Fitting a nanobody to the strands and loops of bL33m

A patch made of small polar residues, exposed backbone and scattered charges poses an awkward chemical problem: a binder must displace water from it and offer something at least as good in return. The site here, on the mitochondrial large ribosomal subunit protein bL33m of winged insects (Pterygota), mixes such groups with a few greasy side chains. The binder is a nanobody of 119 residues.

Target sequence: MFERRGRPGPQYLSLLAVLGMFLTNVLLKKAKSKNIMVLMESMVSGHKYITIRERLADKLEVIRFDPHIQKECVYKERKKIRSI

Starting nanobody: QVQLQESGGGLVQAGGSLRLSCAASGTDDDYYYSGWYRQAPGKQREWVAGIRDGGSIYYADFVKGRFTISRDNAKNTVFLQMNSLKPEDTAVYYCNRGYDYYDYDSDPWGKGTQVTVSS

Folding the sequences together gives this model.
Amino acid sequence: MFERRGRPGPQYLSLLAVLGMFLTNVLLKKAKSKNIMVLMESMVSGHKYITIRERLADKLEVIRFDPHIQKECVYKERKKIRSI
Amino acid sequence: QVQLQESGGGLVQAGGSLRLSCAASGTDDDYYYSGWYRQAPGKQREWVAGIRDGGSIYYADFVKGRFTISRDNAKNTVFLQMNSLKPEDTAVYYCNRGYDYYDYDSDPWGKGTQVTVSS
């Protein structure tokens, strides 16, 4: 009854998604980075994870589950890994 | 590749003491955290104590000063000195370690060491 005509097929949608990702990456690389990748550390066990914040924002301090002690504890930002 | 071996468990009367040991099968000095855990029959494994690479020490609330975690100078062996033992301390005790390569879901648990405290 209906048919899949007159619009891009799955490969066109995939190409548009890839182009969008490429253009976003190029624009981010050309502009001064707004964001940085930071290393977060559990204040109890030293367990670490990586997250992103705005470059000019305050250093992060959050409550998060620590898998070593099996409960929530404070994580503090320890270092910048890279700008993105 | 690294295997942890728990030892030092046994049967003891209430009020008694035991010293548990956790040793690696090889040299393993790149962990940032070592912890003791316990699991009683029908219960989930629960955290008991931990020591960080920098020497900071932490205990679960139920320990209340009765247990002491320590480590040898080479960081090969981690100990749990257990004093004033109570029947509710009866469990299999396990150790584990945290490594900077972020994949603790694949960290194997050992067989543990049985601690039994009679009333």
């Amino acid at each position: 009854m209906f048919e899949r005509r007159g619009r891009p097929g799955p490969q066109y949608l995939s190409l548009l998604a890839v182009l969008g990702m490429f253009l976003t990456n190029v624009l981010l690389k050309k502009a001064k980075s707004k964001n940085i990748m930071v290393l977060m550390e559990s204040m109890v066990s030293g367990h670490k994870y990586i997250t992103i914040r705005e470059r000019l924002a305050d250093k992060l301090e959050v409550i998060r589950f620590d898998p070593h002690i099996q409960k929530e504890c404070v994580y503090k930002e320890r270092k910048k890994i890279r700008s993105i | 590749q690294v295997q942890l071996q728990e030892s030092g468990g046994g049967l003891v009367q209430a009020g008694g003491s035991l010293r548990l040991s956790c040793a690696a099968s090889g040299t393993d000095d790149d962990y940032y955290y070592s912890g003791w855990y316990r699991q009683a029959p029908g219960k989930q494994r629960e955290w008991v104590a931990g020591i960080r690479d920098g020497g900071s020490i932490y205990y679960a609330d139920f320990v209340k000063g009765r247990f002491t975690i320590s480590r040898d100078n080479a960081k090969n062996t981690v100990f749990l000195q257990m004093n004033s033992l109570k029947p509710e301390d009866t469990a299999v005790y396990y150790c584990n370690r945290g490594y900077d390569y972020y994949d603790y879901d694949s960290d194997p648990w050992g067989k543990g060491t049985q601690v039994t405290v009679s009333s």

Residues are numbered sequentially along each chain, without an antibody numbering scheme. All structures and outcomes here are model predictions, and experiments might show something different.

The site spans target residues Glu41 to Lys48 and Pro67 to Lys71, with Arg78 nearby. The nanobody meets it with all three binding loops (CDR1, CDR2 and CDR3) and with framework residues Tyr37 and Trp47. At each step a script edits the template, meaning the best design so far, and the variant is compared with it.

Step 1. Is the Tyr32Phe + Arg52Gln variant predicted to bind less or more avidly than the template?

Result: Far less avidly, with no reliable pose. In the template, Tyr32 of CDR1 lies against target Ser45, Gly46, His47 and His68, and hydrogen-bonds to His68. Arg52 of CDR2 forms a salt bridge with target Glu41, bonds to the Met43 backbone and rests on Val44 and Ser45. Phenylalanine lacks the hydroxyl and glutamine the charge, so either loss could matter.

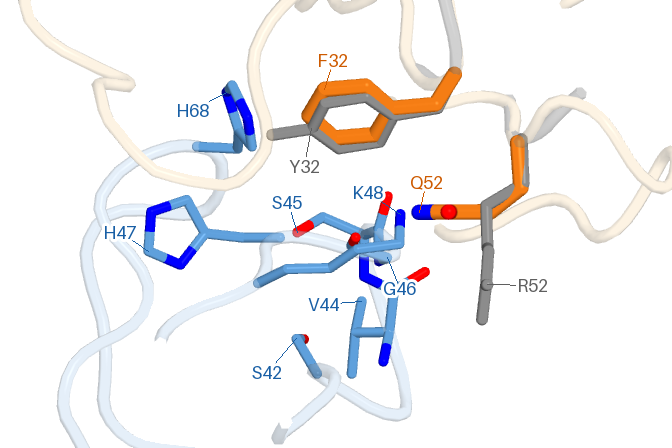
Arg52Gln and Tyr32Phe on the template's pose near target Val44 to Lys48 and His68, with old side chains gray, new ones orange and target residues blue. These views use one predicted model apiece and draw its polar contacts as dashes; some don't hold up in repeat predictions, and the text doesn't count them.

Step 2. Does Tyr58Phe + Gly98Ile leave predicted binding unchanged?

Result: No, it falls steeply, and the model cannot place the binder with confidence. Tyr58 of CDR2 normally bonds to the target's Met43 backbone and leans on Val44, while Gly98 of CDR3 only grazes His68. The pair removes a hydroxyl and puts a branched side chain where there was none, possibly crowding the loop.

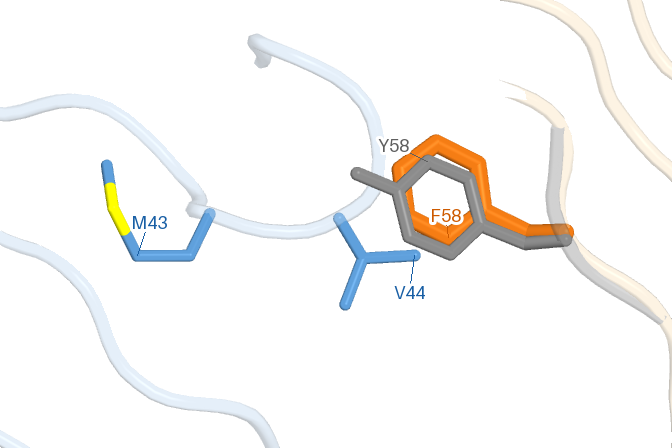
Tyr58Phe on the template's pose, beside target Met43 and Val44.

Step 3. Is Arg52His + Tyr104His likely to gain or lose affinity?

Result: Likely to lose a great deal, and no dependable pose emerges. Histidine is shorter than arginine and mostly neutral, a poor substitute opposite target Glu41. The CDR3 edit also shrinks the ring that sits on target Pro67.

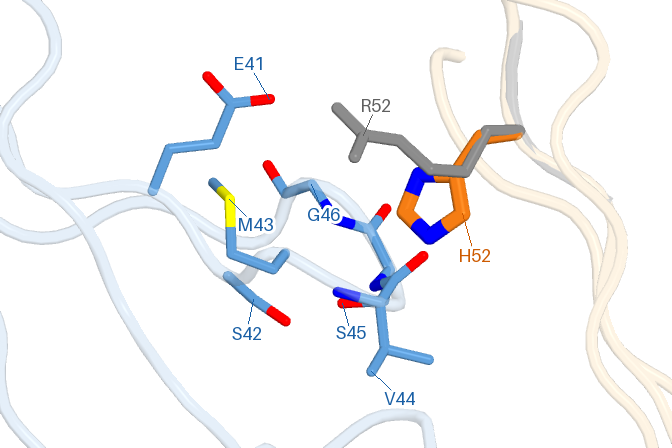
Arg52His on the template's pose, facing target Glu41 to Gly46.

Step 4. Should we expect Arg52Tyr + Gly54Asp to bind less or more avidly?

Result: Less avidly, in a shifted pose. Tyr52 gives up the Glu41 salt bridge and instead bonds to the target backbone from Ser45 to His47 and to His68. In CDR2, where Gly54 had no steady contact, Asp54 pairs with target Arg78. However, the binder's Tyr32 loses its packing on Ser45, Gly46 and His47, and the new contacts apparently do not repay the old.

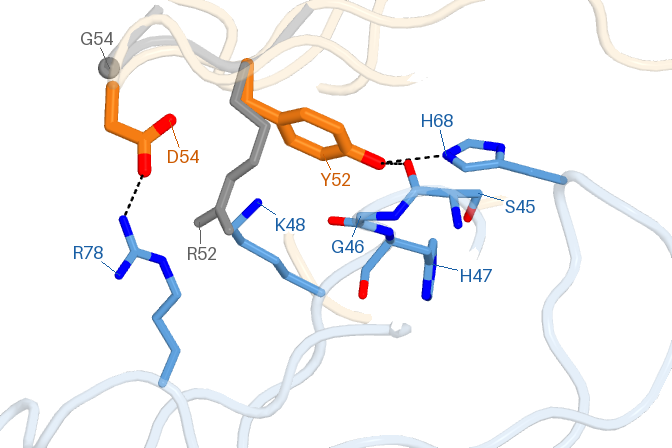
Arg52Tyr and Gly54Asp, with the old binder laid onto the new pose, near target Ser45 to Lys48, His68 and Arg78.

Step 5. Does modelled binding hold steady with Tyr33Leu + Tyr102Arg?

Result: No, it drops sharply, leaving no trustworthy pose. Tyr33 of CDR1 covers target Ser45 and His68, whereas Tyr102 of CDR3 has no lasting contact. Leucine may be unable to replace a flat ring here, though the added charge could also contribute.

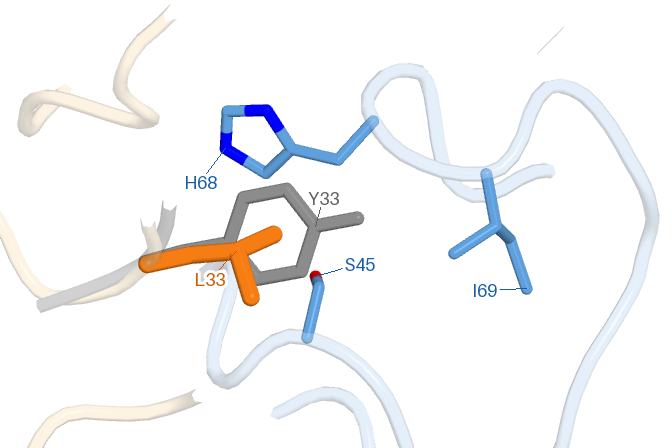
Tyr33Leu on the template's pose, near target Ser45, His68 and Ile69.

Step 6. Would Arg52Tyr + Asp100Glu be expected to gain or lose affinity?

Result: To lose heavily, with the pose unresolved. The salt bridge to target Glu41 is again forfeited, and the CDR3 acid that pairs with target Lys48 grows by one carbon. Tyr52 did find a pose alongside Asp54, so its effect seems to depend on the accompanying edit.

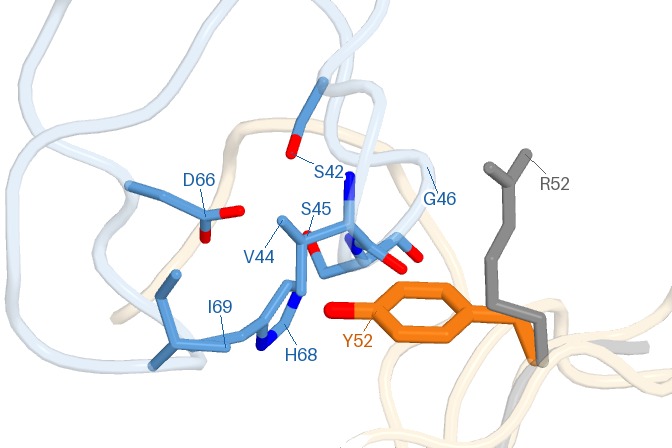
Arg52Tyr on the template's pose, near target Val44, Ser45, Gly46 and His68.

Step 7. Is Tyr32Asn + Tyr33Arg computed to bind less or more avidly?

Result: Much less avidly, and without a settled pose. Both CDR1 rings that lie on target Ser45 and His68 disappear together. A short amide and a flexible cation probably cannot supply the same broad surface.

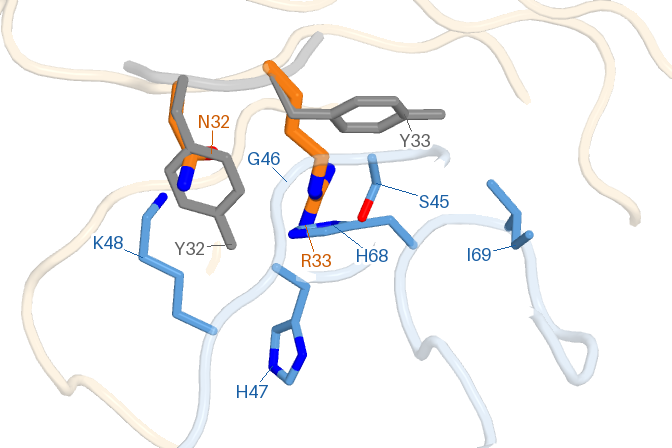
Tyr33Arg and Tyr32Asn on the template's pose, by target Ser45 to Lys48, His68 and Ile69.

Step 8. Does Tyr33Phe + Asp100Tyr leave predicted binding unchanged?

Result: Yes, roughly, so the template stays. Phe33 covers target Ser45 and His68 just as tyrosine did. Tyr100 merely brushes target Lys48, ending that salt bridge, and the binder's Tyr58 loses its bond to the Met43 backbone. Unless gains and losses cancel, neither these links nor the hydroxyl at position 33 is essential.

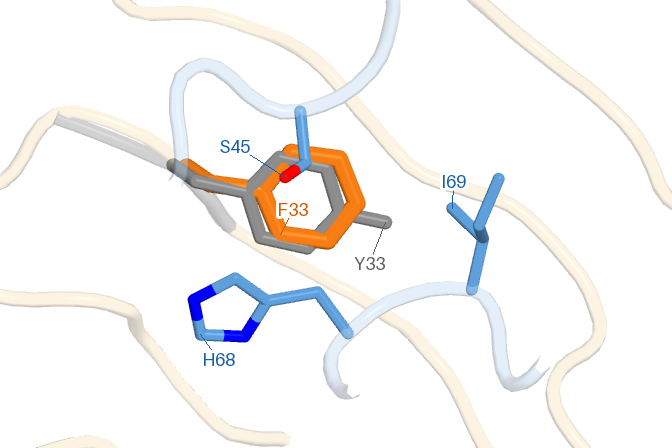
Tyr33Phe beside target Ser45, His68 and Ile69.

Step 9. Is Tyr58Arg + Tyr104Phe likely to gain or lose affinity?

Result: Likely to lose substantially, with no convincing pose. Phenylalanine keeps a ring for target Pro67, while arginine puts a charge where Tyr58 lay on the hydrophobic target Val44. The latter looks more disruptive, but the pair cannot be separated.

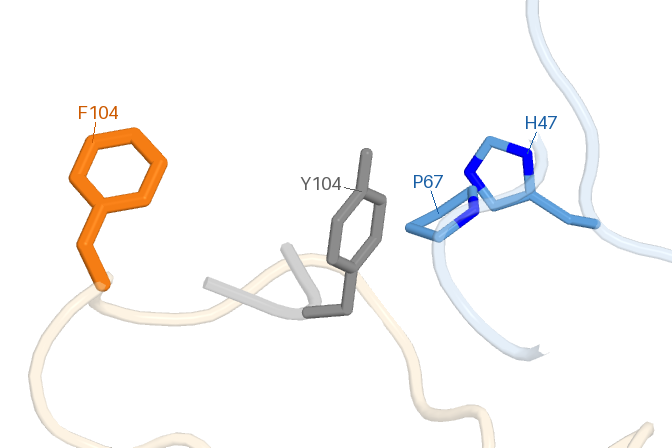
Tyr104Phe on the template's pose, near target His47 and Pro67.

Step 10. Does the model have Tyr32Ser + Tyr104Asn binding less or more avidly?

Result: Less avidly. Neither smaller side chain keeps steady contact, so the old packing on target Ser45 to His47, His68 and Pro67 is gone from these positions. The pose shifts, and the binder's Arg52 leaves Glu41 to end up near the like charge of Lys48. The lost rings may have helped hold the binder in register.

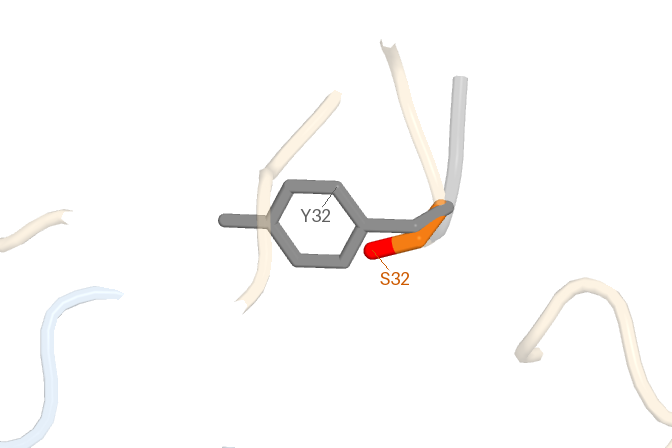
Tyr32Ser, with the old binder laid onto the new pose and no target residue close enough to draw.

Step 11. Is computed binding the same after Tyr32Gln + Arg52Met?

Result: No, it is far weaker, and the binder's position is uncertain. Methionine has much of arginine's length but no charge for target Glu41. Glutamine can hydrogen-bond but has no ring to lay over target Gly46 and His47.

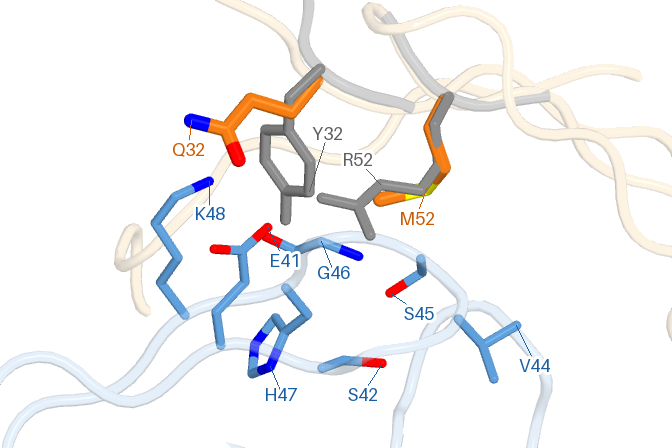
Tyr32Gln and Arg52Met on the template's pose, near target Glu41 and Val44 to Lys48.

Step 12. Should Tyr33Phe + Gly98Gln gain or lose predicted affinity?

Result: It gains, and becomes the template. Phe33 keeps target Ser45 and His68 and now reaches Ile69, while Gln98 packs against the His68 that glycine only skimmed. The binder's Asp61 picks up a salt bridge with target Lys71, and Tyr104 leaves Pro67. Phe33 brought no net gain in step 8, which hints at a role for Gln98, although the other edit there clouds the comparison.

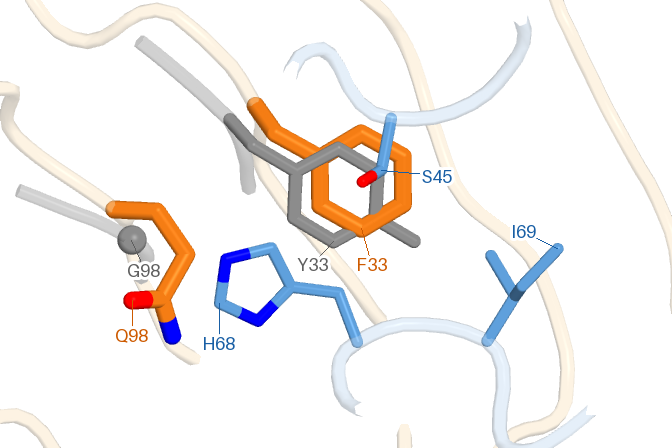
Tyr33Phe and Gly98Gln with target Ser45, His68 and Ile69.

Step 13. Is Tyr32Ser + Phe33Tyr predicted to bind less or more avidly than this new template?

Result: Far less avidly, with no firm pose. Position 33 returns to a residue that the starting design accommodates, so suspicion falls mainly on Ser32, too small to span target Ser45 to His47 and His68.

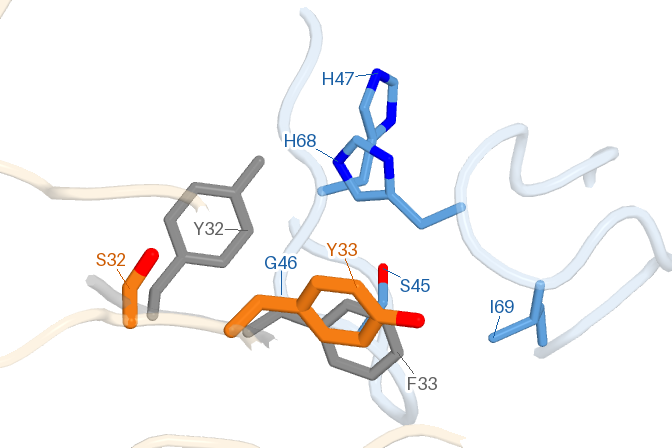
Phe33Tyr and Tyr32Ser on the template's pose, near target Ser45 to His47, His68 and Ile69.

Step 14. Does Tyr32Phe + Gln98Thr leave modelled binding where it is?

Result: No, it declines greatly, and the pose is in doubt. Both edits affect contacts with target His68: Phe32 cannot make tyrosine's hydrogen bond, and threonine is shorter than glutamine and branches near the backbone. Keeping a ring at position 32 is not enough in this pairing.

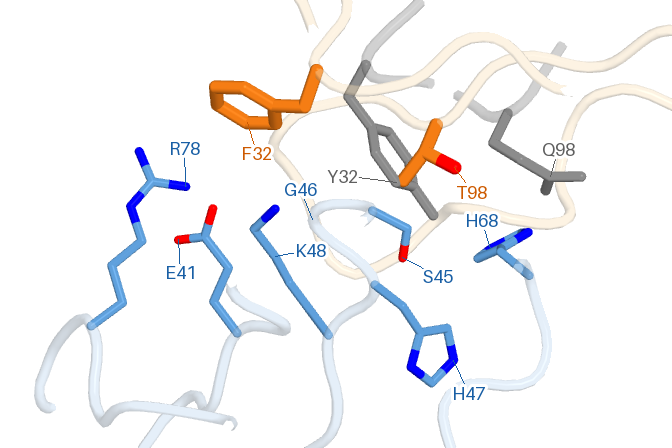
Tyr32Phe and Gln98Thr near target Ser45 to Lys48 and His68.

Step 15. Is Tyr32Arg + Arg52Ser likely to gain or lose affinity?

Result: Likely to lose a lot, with no credible pose. In this template Arg52 pairs with target Glu41 and bonds to the Val44 backbone, links that serine is probably too short to make. An arginine at position 32 evidently does not compensate, and it comes at the cost of the tyrosine ring.

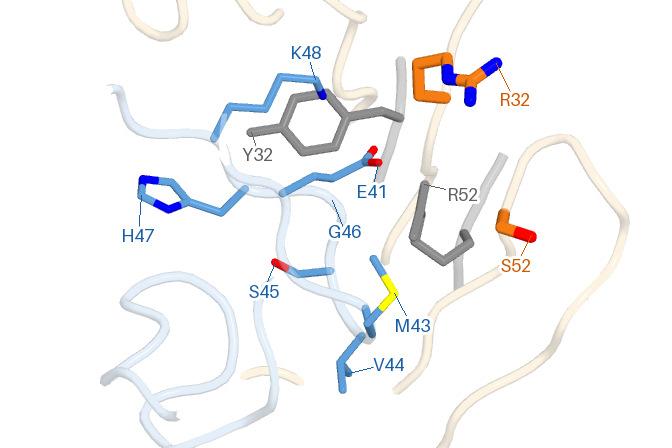
Tyr32Arg and Arg52Ser near target Glu41 and Met43 to Lys48.

Step 16. Is Phe33Trp + Ser106Asn expected to bind less or more avidly?

Result: More avidly, and both edits are carried forward. Trp33 touches the same target residues as phenylalanine, Ser45, His68 and Ile69, while CDR3 position 106 has no steady contact before or after. The larger ring may cover that surface more fully, but the contacts alone do not explain the gain, and Asn106 could act indirectly.

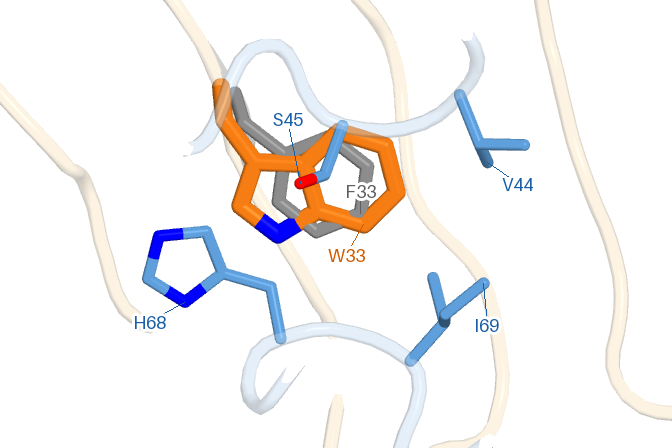
Phe33Trp with target Val44, Ser45, His68 and Ile69.

Step 17. Does predicted binding stay level with Trp33Thr + Gln98Asp?

Result: No, it goes far down, and no clear pose is found. Threonine offers little of tryptophan's surface to target Ser45, His68 and Ile69. Aspartate shortens the side chain that rested on His68 and adds a charge that may be costly to bury.

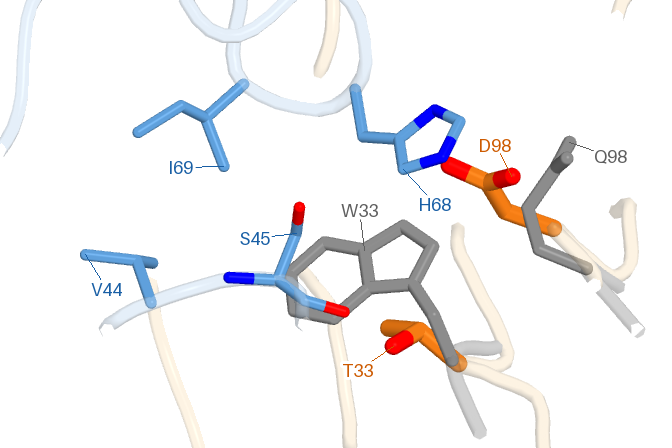
Trp33Thr and Gln98Asp on the template's pose, near target Val44, Ser45, His68 and Ile69.

Step 18. Would Tyr32Leu + Trp33Thr be expected to gain or lose affinity?

Result: To lose by a wide margin, with the placement unreliable. Both CDR1 rings go, along with Tyr32's hydrogen bond to target His68. As with the polar pair in step 7, these replacements probably cannot match the shape of two aromatics.

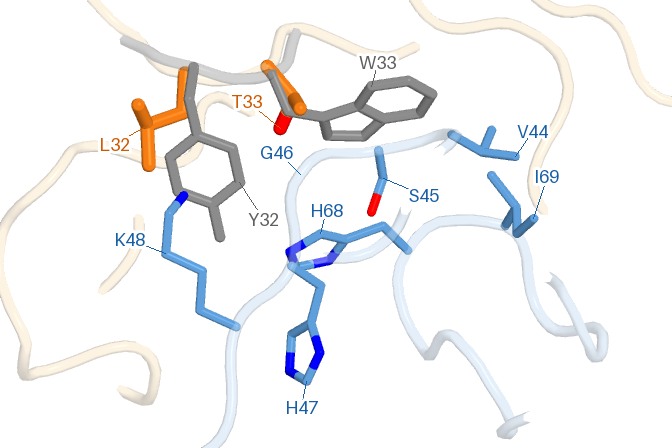
Tyr32Leu and Trp33Thr on the template's pose, near target Val44 to Lys48, His68 and Ile69.

The best design overall is the template from step 16, which differs from the start by Tyr33Trp + Gly98Gln + Ser106Asn. It is predicted to bind far better than the starting nanobody, though its modelled interface is only moderately confident.

Final nanobody: QVQLQESGGGLVQAGGSLRLSCAASGTDDDYYWSGWYRQAPGKQREWVAGIRDGGSIYYADFVKGRFTISRDNAKNTVFLQMNSLKPEDTAVYYCNRQYDYYDYDNDPWGKGTQVTVSS

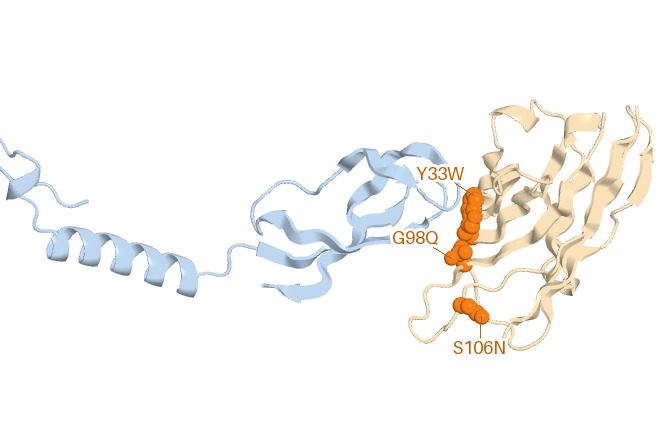
The whole final complex, with the target pale blue, the binder pale orange and the side chains that differ from the start shown as orange spheres.

What does this target want from a binder? Because edits came in pairs, the preferences at single positions are inferences. The predictions favor surrounding target His68 and the Ser45 to His47 stretch with flat rings. That means tyrosine at binder position 32, for both packing and a hydrogen bond, and an aromatic at 33, with tryptophan in the best design. Glutamine at 98 adds packing on His68, whereas variants with isoleucine, threonine or aspartate there fare badly.

In CDR2, the predictions favor arginine at 52, long and charged enough to pair with target Glu41 while bonding to nearby backbone, and tyrosine at 58 against Val44. The framework contributes too, with Tyr37 on target His68, Trp47 on Ile69, and backbone bonds from Arg45 and Trp47 to Gln70. The salt bridge from binder Asp100 to target Lys48 remains but appears more negotiable. The changes to avoid are replacing Tyr32, Arg52 or Tyr58 and removing the ring at 33, since every variant that does so is predicted to bind worse.